Biochemist: The target is a YunG family protein from an unclassified Bradyrhizobium, possibly just one domain of it: MSFDPDDVERTLQKVWSPSTARQWTERNPAAGQCNVTSLLIHELFGGELLKTPLPAGDHFYNRIDGKRYDFTARQFEQPIAYVDLPASRTEAELGATSDQLAELRDAFRRGHPAS

The starting design is a 77-residue minibinder: QTREEILRRLAQNPNQPGYAANAPGYKPGEIGYAEAEIATLKRRIRTTTDPAVREVLEKWLRDAQERLARLKREAAQ

Modelled complex:
């Protein structure tokens, strides 16, 4: 699967749901989605997992081909100050159930156009 | 900048995500919000494997505990 960030972002907006993270709302569909989203993107496109500590929890996202991609950045009302620490899959999995990740994976594959 | 310098600055000026209230039913500045924040920070300190991140969390925990103590004193007046 080739990596097209614009297609990925459009697909994620459609497939995030309360089943992929309980914080989901219509007004903020990316809310709470960073763990499952960063894990799925890493699974599909490789690269590295990154994190930035926040008071409420670590925020997870991706580096692909040397570039930062934070597909859940829209959940924040103001930009965060990224520190791009290395993250492990195990760390990101602490805030995502296997059911949440499986639901996002299945919905993404059904909704993502072939490139 | 070194990783230590970046984390030291983060400890002094934490990011404040706009949606990330971990205490439904409370606003920032209320006792209940501070208590939920403290509980969250204590849990994260127990589970983080990164010593430098743990130091940041410990600083934020001390700050939250001081804030809670102040709020309780003010409420008792």
């Amino acid at each position: 699967m080739s990596f097209d960030p614009d297609d990925v972002e459009r697909t994620l907006q459609k497939v995030w749901s309360p089943s992929t993270a309980r914080q989901w709302t219509e007004r903020n569909p990316a809310a709470g989605q960073c763990n499952v989203t960063s894990l799925l993107i890493h699974e599909l496109f490789g690269g590295e997992l990154l994190k930035t500590p926040l008071p409420a929890g670590d925020h997870f996202y991706n580096r692909i081909d040397g570039k930062r991609y934070d597909f859940t950045a829209r959940q924040f009302e103001q930009p965060i100050a990224y520190v791009d620490l290395p993250a492990s899959r195990t760390e990101a999995e602490l805030g995502a159930t296997s059911d949440q990740l499986a639901e996002l994976r299945d919905a993404f594959r059904r909704g993502h156009p072939a490139s | 900048q070194t990783r230590e310098e970046i984390l030291r600055r983060l400890a002094q000026n934490p990011n404040q995500p706009g949606y990330a209230a971990n205490a439904p039913g409370y606003k920032p500045g209320e006792i209940g919000y501070a208590e939920a924040e403290i509980a969250t920070l204590k849990r994260r300190i127990r589970t983080t494997t990164d010593p430098a991140v743990r130091e940041v969390l410990e600083k934020w925990l001390r700050d939250a505990q001081e804030r809670l103590a102040r709020l309780k004193r003010e409420a008792a007046q």

Where does it sit?

Structural biologist: Along the target's strand and loop from Pro53 to Asp58, and the stretch from Phe76 to Leu85. The binder's first helix meets Val83, its long loop covers Leu54 and Phe76, and its Arg44 pairs with Asp58. Structures and binding outcomes here are all computer predictions, not measurements.

Biochemist: Is the design with P17F, Y19N and D50K worth pursuing for binding?

Structural biologist: No, it's predicted to bind far worse, with no reliable pose. Binder loop residues Pro17 and Tyr19 both lay against target Phe76, so disturbing that nonpolar patch may be costly, though Asp50 also reverses charge. The start remains the running best.

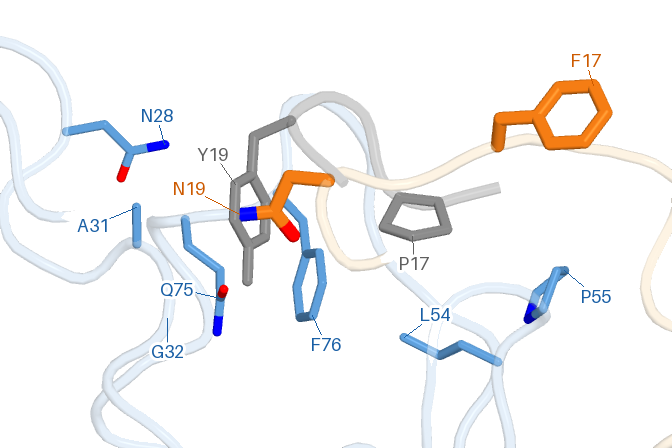
Y19N and P17F near target Leu54 and Phe76, with old side chains gray, new ones orange and target residues blue. The close-ups each come from a single predicted structure, whose polar contacts are dashed; the text goes by what most predictions agree on, which may be fewer bonds.

Biochemist: If Q16R and D50S were adopted, would they be worth keeping?

Structural biologist: No, predicted binding declines sharply, and no placement is convincing. Binder Gln16 only grazed target Pro55, and Asp50 target Lys51, so the contacts don't explain it.

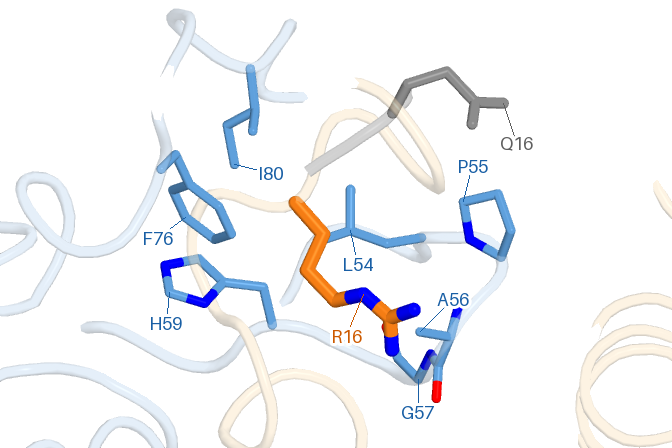
Q16R near target Leu54, Pro55 and Phe76.

Biochemist: Should I expect N13Q, N15P and P17N to leave binding intact, or change it?

Structural biologist: Expect a change for the better, making this the running best. Binder Pro15 rests on target Pro55, while Gln16 takes over Asn15's contacts with target Ile80 and Ala81. Asn17 gives up the proline's hold on target Leu54 and Phe76, and Gln13 makes no lasting contact. Moving the rigid proline probably reshapes the loop.

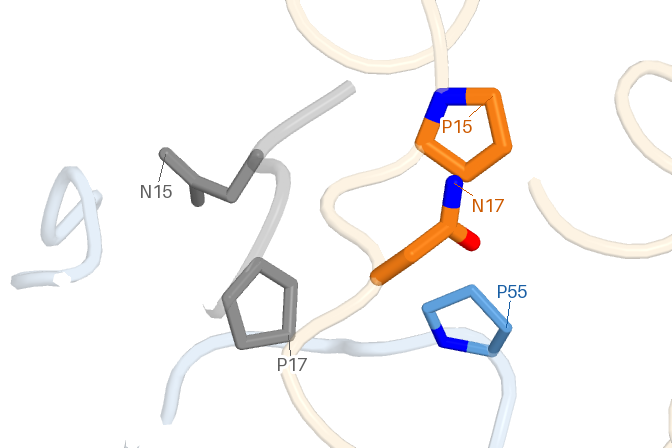
P17N and N15P beside target Pro55.

Biochemist: Is R3L with I6W and R44Y worth pursuing?

Structural biologist: No, the model has it binding far worse and cannot place it confidently. Binder Arg44 formed a salt bridge with target Asp58, which tyrosine cannot do. Tryptophan might also crowd target Val83 and Leu85, where Ile6 sat, and Arg3 touched Leu85 too.

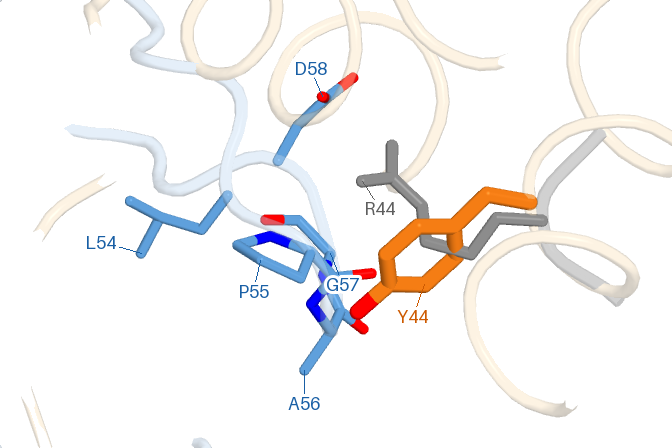
R44Y near target Leu54 and Asp58.

Biochemist: Would L7Q, Q16R and L57I be worth keeping?

Structural biologist: No, computed binding declines and the binder shifts. Its Gln7 loses leucine's contact with target Leu85, and Ile57 no longer brushes target Leu54. Arg16 abandons target Leu54, Ile80 and Ala81, including a hydrogen bond to Ala81's backbone. Arginine may fit poorly there, though neither design containing it isolates it.

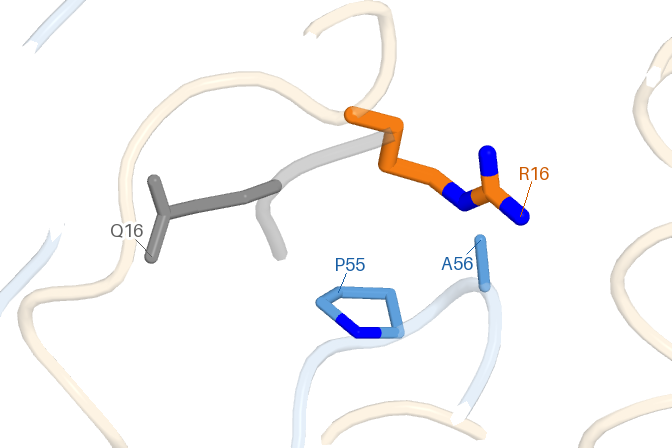
Q16R near target Pro55 and Ala56.

Biochemist: Should I expect L10N and N22S to change binding?

Structural biologist: Yes, much for the worse in the prediction. Binder Leu10 lay against target Pro53; in a shifted pose, Asn10 reaches target Leu54 and Ala81 instead, hydrogen-bonding to Ala81's backbone. That apparently doesn't repay the lost nonpolar packing. Binder position 22 stays clear of the target.

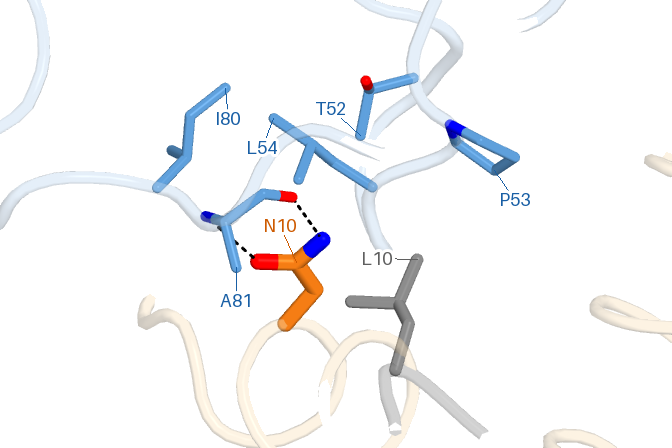
L10N among target Pro53, Leu54 and Ala81.

Biochemist: Is the L10I, E37Q and T40I design worth pursuing?

Structural biologist: No, it's modelled to bind worse. Binder Ile10 keeps target Pro53 and adds Val83, but Ile40 loses threonine's contact with target Ala56, which Gln37 merely skims. The pose moves, and binder Gln16 loses its bond to target Ala81. Staying hydrophobic at position 10 seems no guarantee.

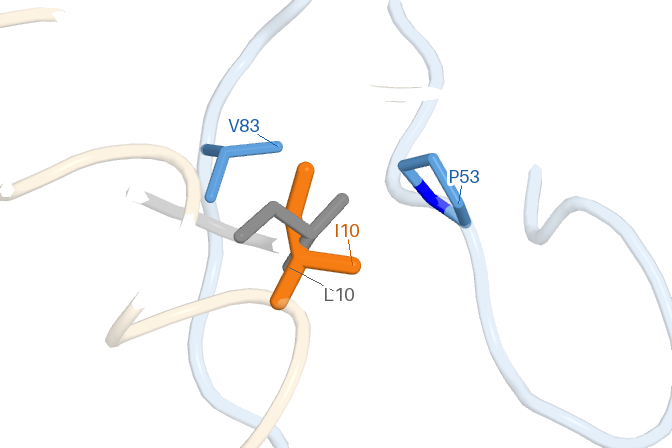
L10I beside target Pro53 and Val83.

Biochemist: If Y19F and R44L were adopted, would they be worth keeping?

Structural biologist: No, predicted binding falls steeply, leaving no credible pose. Binder Tyr19, which touched target Ala56, sheds only a hydroxyl. The likelier cause is Leu44, which can neither pair with target Asp58 nor offer a side-chain hydrogen bond to Leu54's backbone.

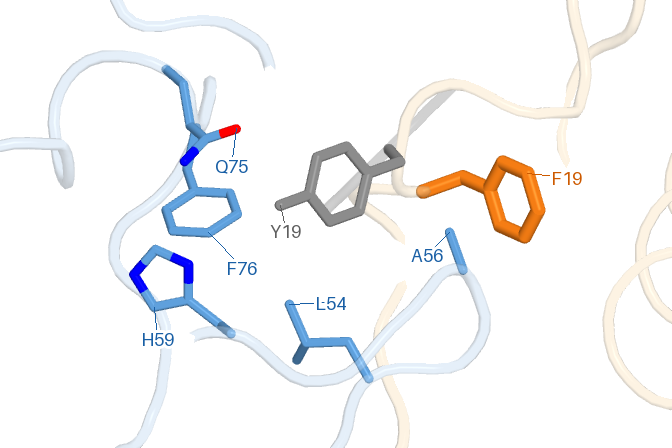
Y19F near target Ala56 and Phe76.

Biochemist: Should I expect Y19P, T40N and D63A to leave binding intact?

Structural biologist: Expect it to improve; this becomes the running best. The pose shifts, and binder Pro19 meets target Ala31 and Gln75, whereas tyrosine touched Ala56. Binder Ala20's backbone bonds to target Gln23, and Arg44 to target Pro55's backbone. Asn40 makes only glancing contact and Ala63 nothing steady. Proline may set the loop against this new surface.

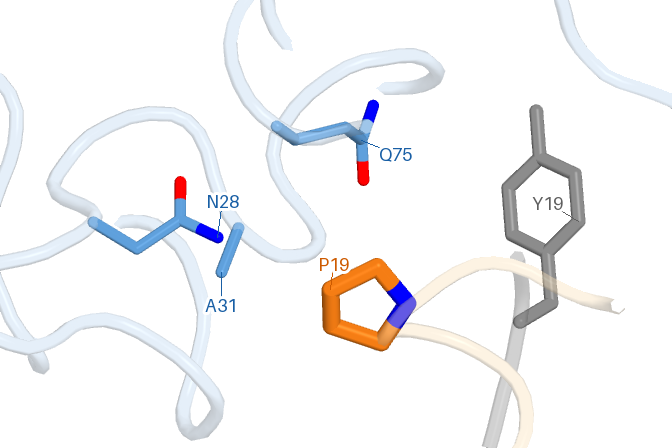
Y19P near target Ala31 and Gln75.

Biochemist: Is A23P with A36I worth pursuing?

Structural biologist: No, it's predicted to bind far worse. Binder Pro23 presses closer to target Gln23 than alanine did and gains a backbone bond to target Arg22, but binder Ala20 loses its bond to Gln23. Ile36 finds no steady partner. Proline may constrain the loop awkwardly here.

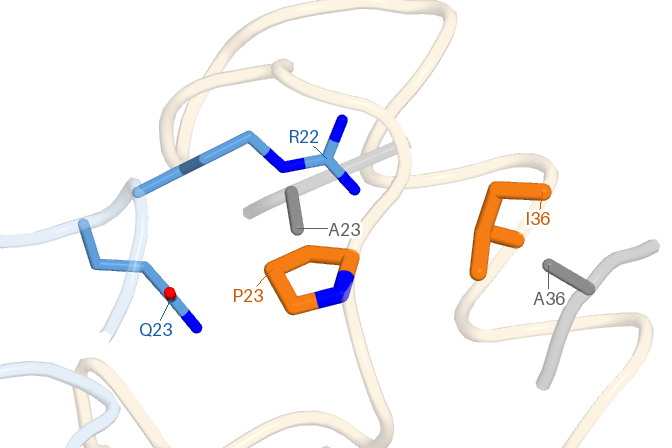
A23P and A36I, with target Arg22 and Gln23.

Biochemist: Would L41S and R44K be worth keeping?

Structural biologist: Yes, computed binding improves, so they join the running best. Binder Lys44 keeps the salt bridge to target Asp58 without arginine's bonds to the target backbone, suggesting charge is what matters. Ser41, like leucine, just grazes target Pro55. Elsewhere, binder Asn17, Pro24 and Tyr33 gain target Gln78, Gln23 and Ala56 respectively, although Ala20's bond goes.

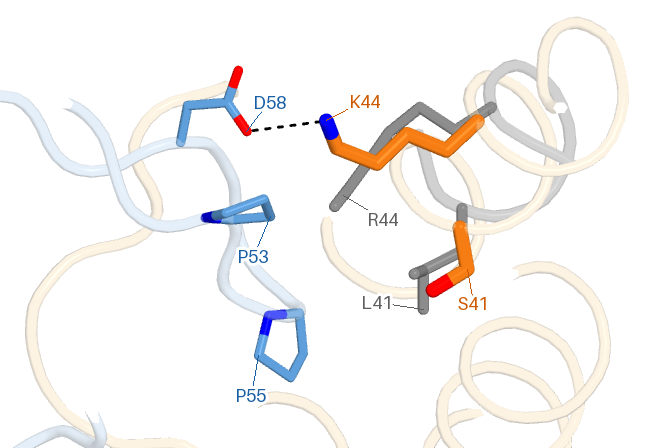
R44K and L41S near target Pro55 and Asp58.

Biochemist: Should I expect I6M and A36I to change binding?

Structural biologist: Yes, for the better in the model, and both enter the running best. Binder Met6 retains isoleucine's contact with target Val83, Ile36 reaches target Ala56 where alanine didn't, and Ala20 regains its bond to target Gln23. The extra nonpolar contact may help, so A36I's earlier showing could reflect A23P or the different surroundings.

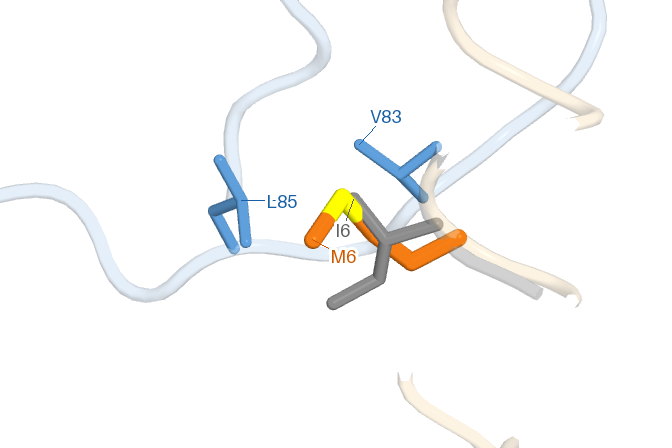
I6M beside target Val83 and Leu85.

Biochemist: Is P28Y with K44I worth pursuing?

Structural biologist: No, predicted binding is far worse, with no dependable pose. Binder Pro28 hardly touched target Glu77, whereas Lys44 paired with target Asp58. Every design that removes this positive charge fares similarly, although each carries other edits.

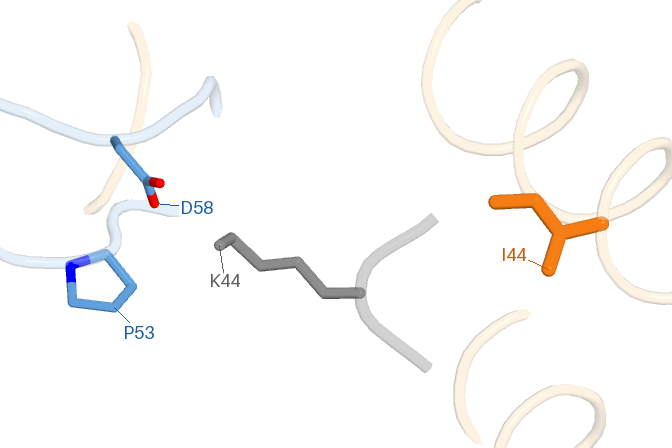
K44I near target Pro53 and Asp58.

Biochemist: If Q13N and N17P were adopted, would they be worth keeping?

Structural biologist: No, modelled binding drops greatly. By now binder Gln13 lies against target Leu54 and Pro55 and bonds to Ala81's backbone, while Asn17 touches target Phe76 and bonds to the backbone of Glu77 and Gln78. Both positions disengage as the pose moves. Asparagine may be too short at 13, and proline cannot donate hydrogen bonds.

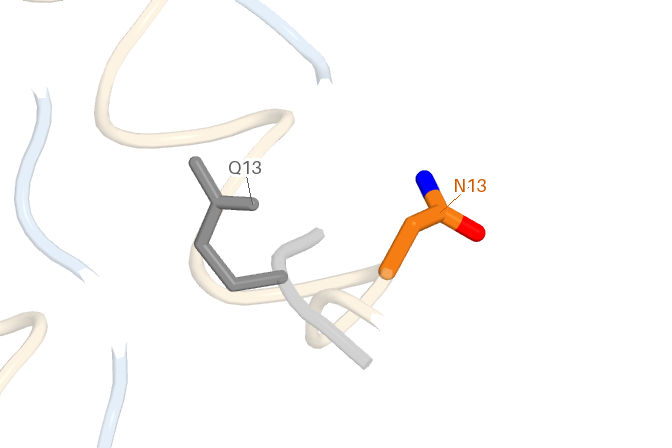
Q13N, with no target residue close enough to draw.

Biochemist: Should I expect Q1M, M6E and N17P to leave binding intact?

Structural biologist: No, expect it to worsen. Binder Met1 and Glu6 both touch target Val83, but Gln1's bond to its backbone is gone, and Glu6 puts charge beside a nonpolar side chain. Pro17 again forfeits asparagine's bonds and only brushes target Gln23. New contacts with target Ile80 and Gly95 apparently don't compensate.

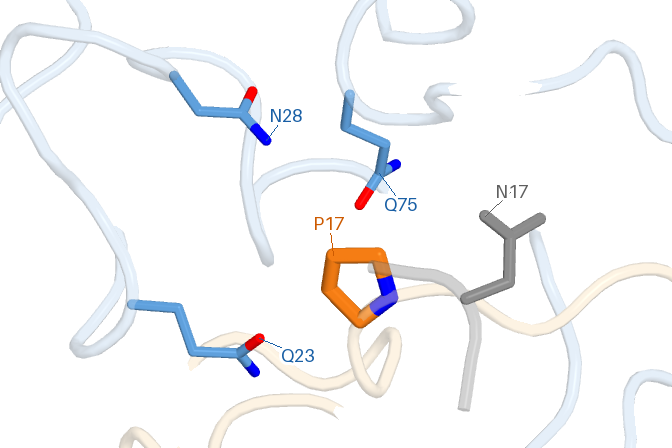
N17P near target Gln23, Asn28 and Gln75.

Biochemist: Is G18Y with P24S worth pursuing?

Structural biologist: No, it's predicted to bind far worse. Binder Tyr18 gains target Leu54, Pro55 and Phe76, but Ser24 loses proline's contacts with target Arg22 and Gln23. Binder Gln16 replaces Asn17 in bonding to target Glu77 and Gln78. The loop may need glycine's flexibility, proline's rigidity, or both.

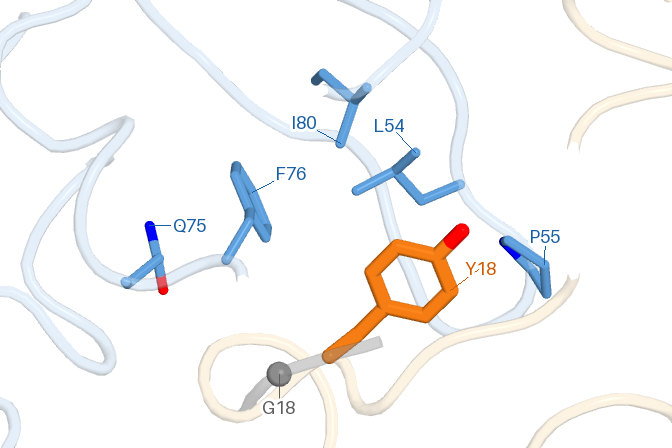
G18Y among target Leu54, Pro55 and Phe76.

Biochemist: Which design is best overall?

Structural biologist: The one that added I6M and A36I, with a confidently modelled interface and far better predicted binding than the start: QTREEMLRRLAQQPPQNGPAANAPGYKPGEIGYAEIEIANSKRKIRTTTDPAVREVLEKWLRAAQERLARLKREAAQ

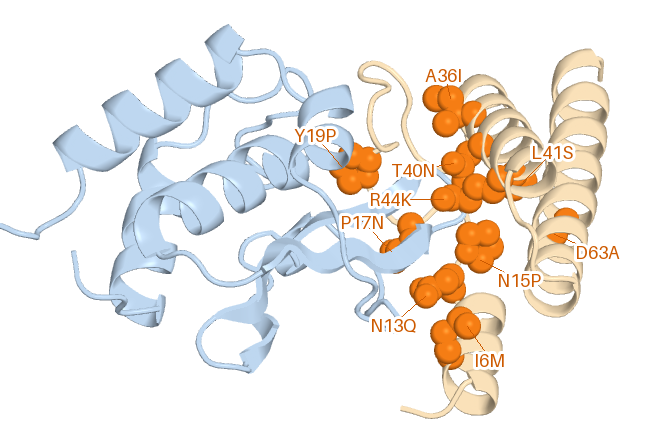
The final complex, with the target pale blue, the binder pale orange and side chains differing from the start as orange spheres.

Biochemist: So what does this target want from a binder?

Structural biologist: Most consistently, the predictions favor lysine or arginine at binder position 44, facing target Asp58. They favor nonpolar side chains against target Pro53 to Ala56 and Val83, supplied by binder Met6, Leu10, Ile36 and Trp60. Amides at binder 13, 17 and 40 bond to exposed target backbone, while prolines at 19 and 24 meet the loop around target Gln23. They argue against an uncharged 44, arginine at 16, proline at 17 or 23 and bulk at 18, bearing in mind that no edit appears alone.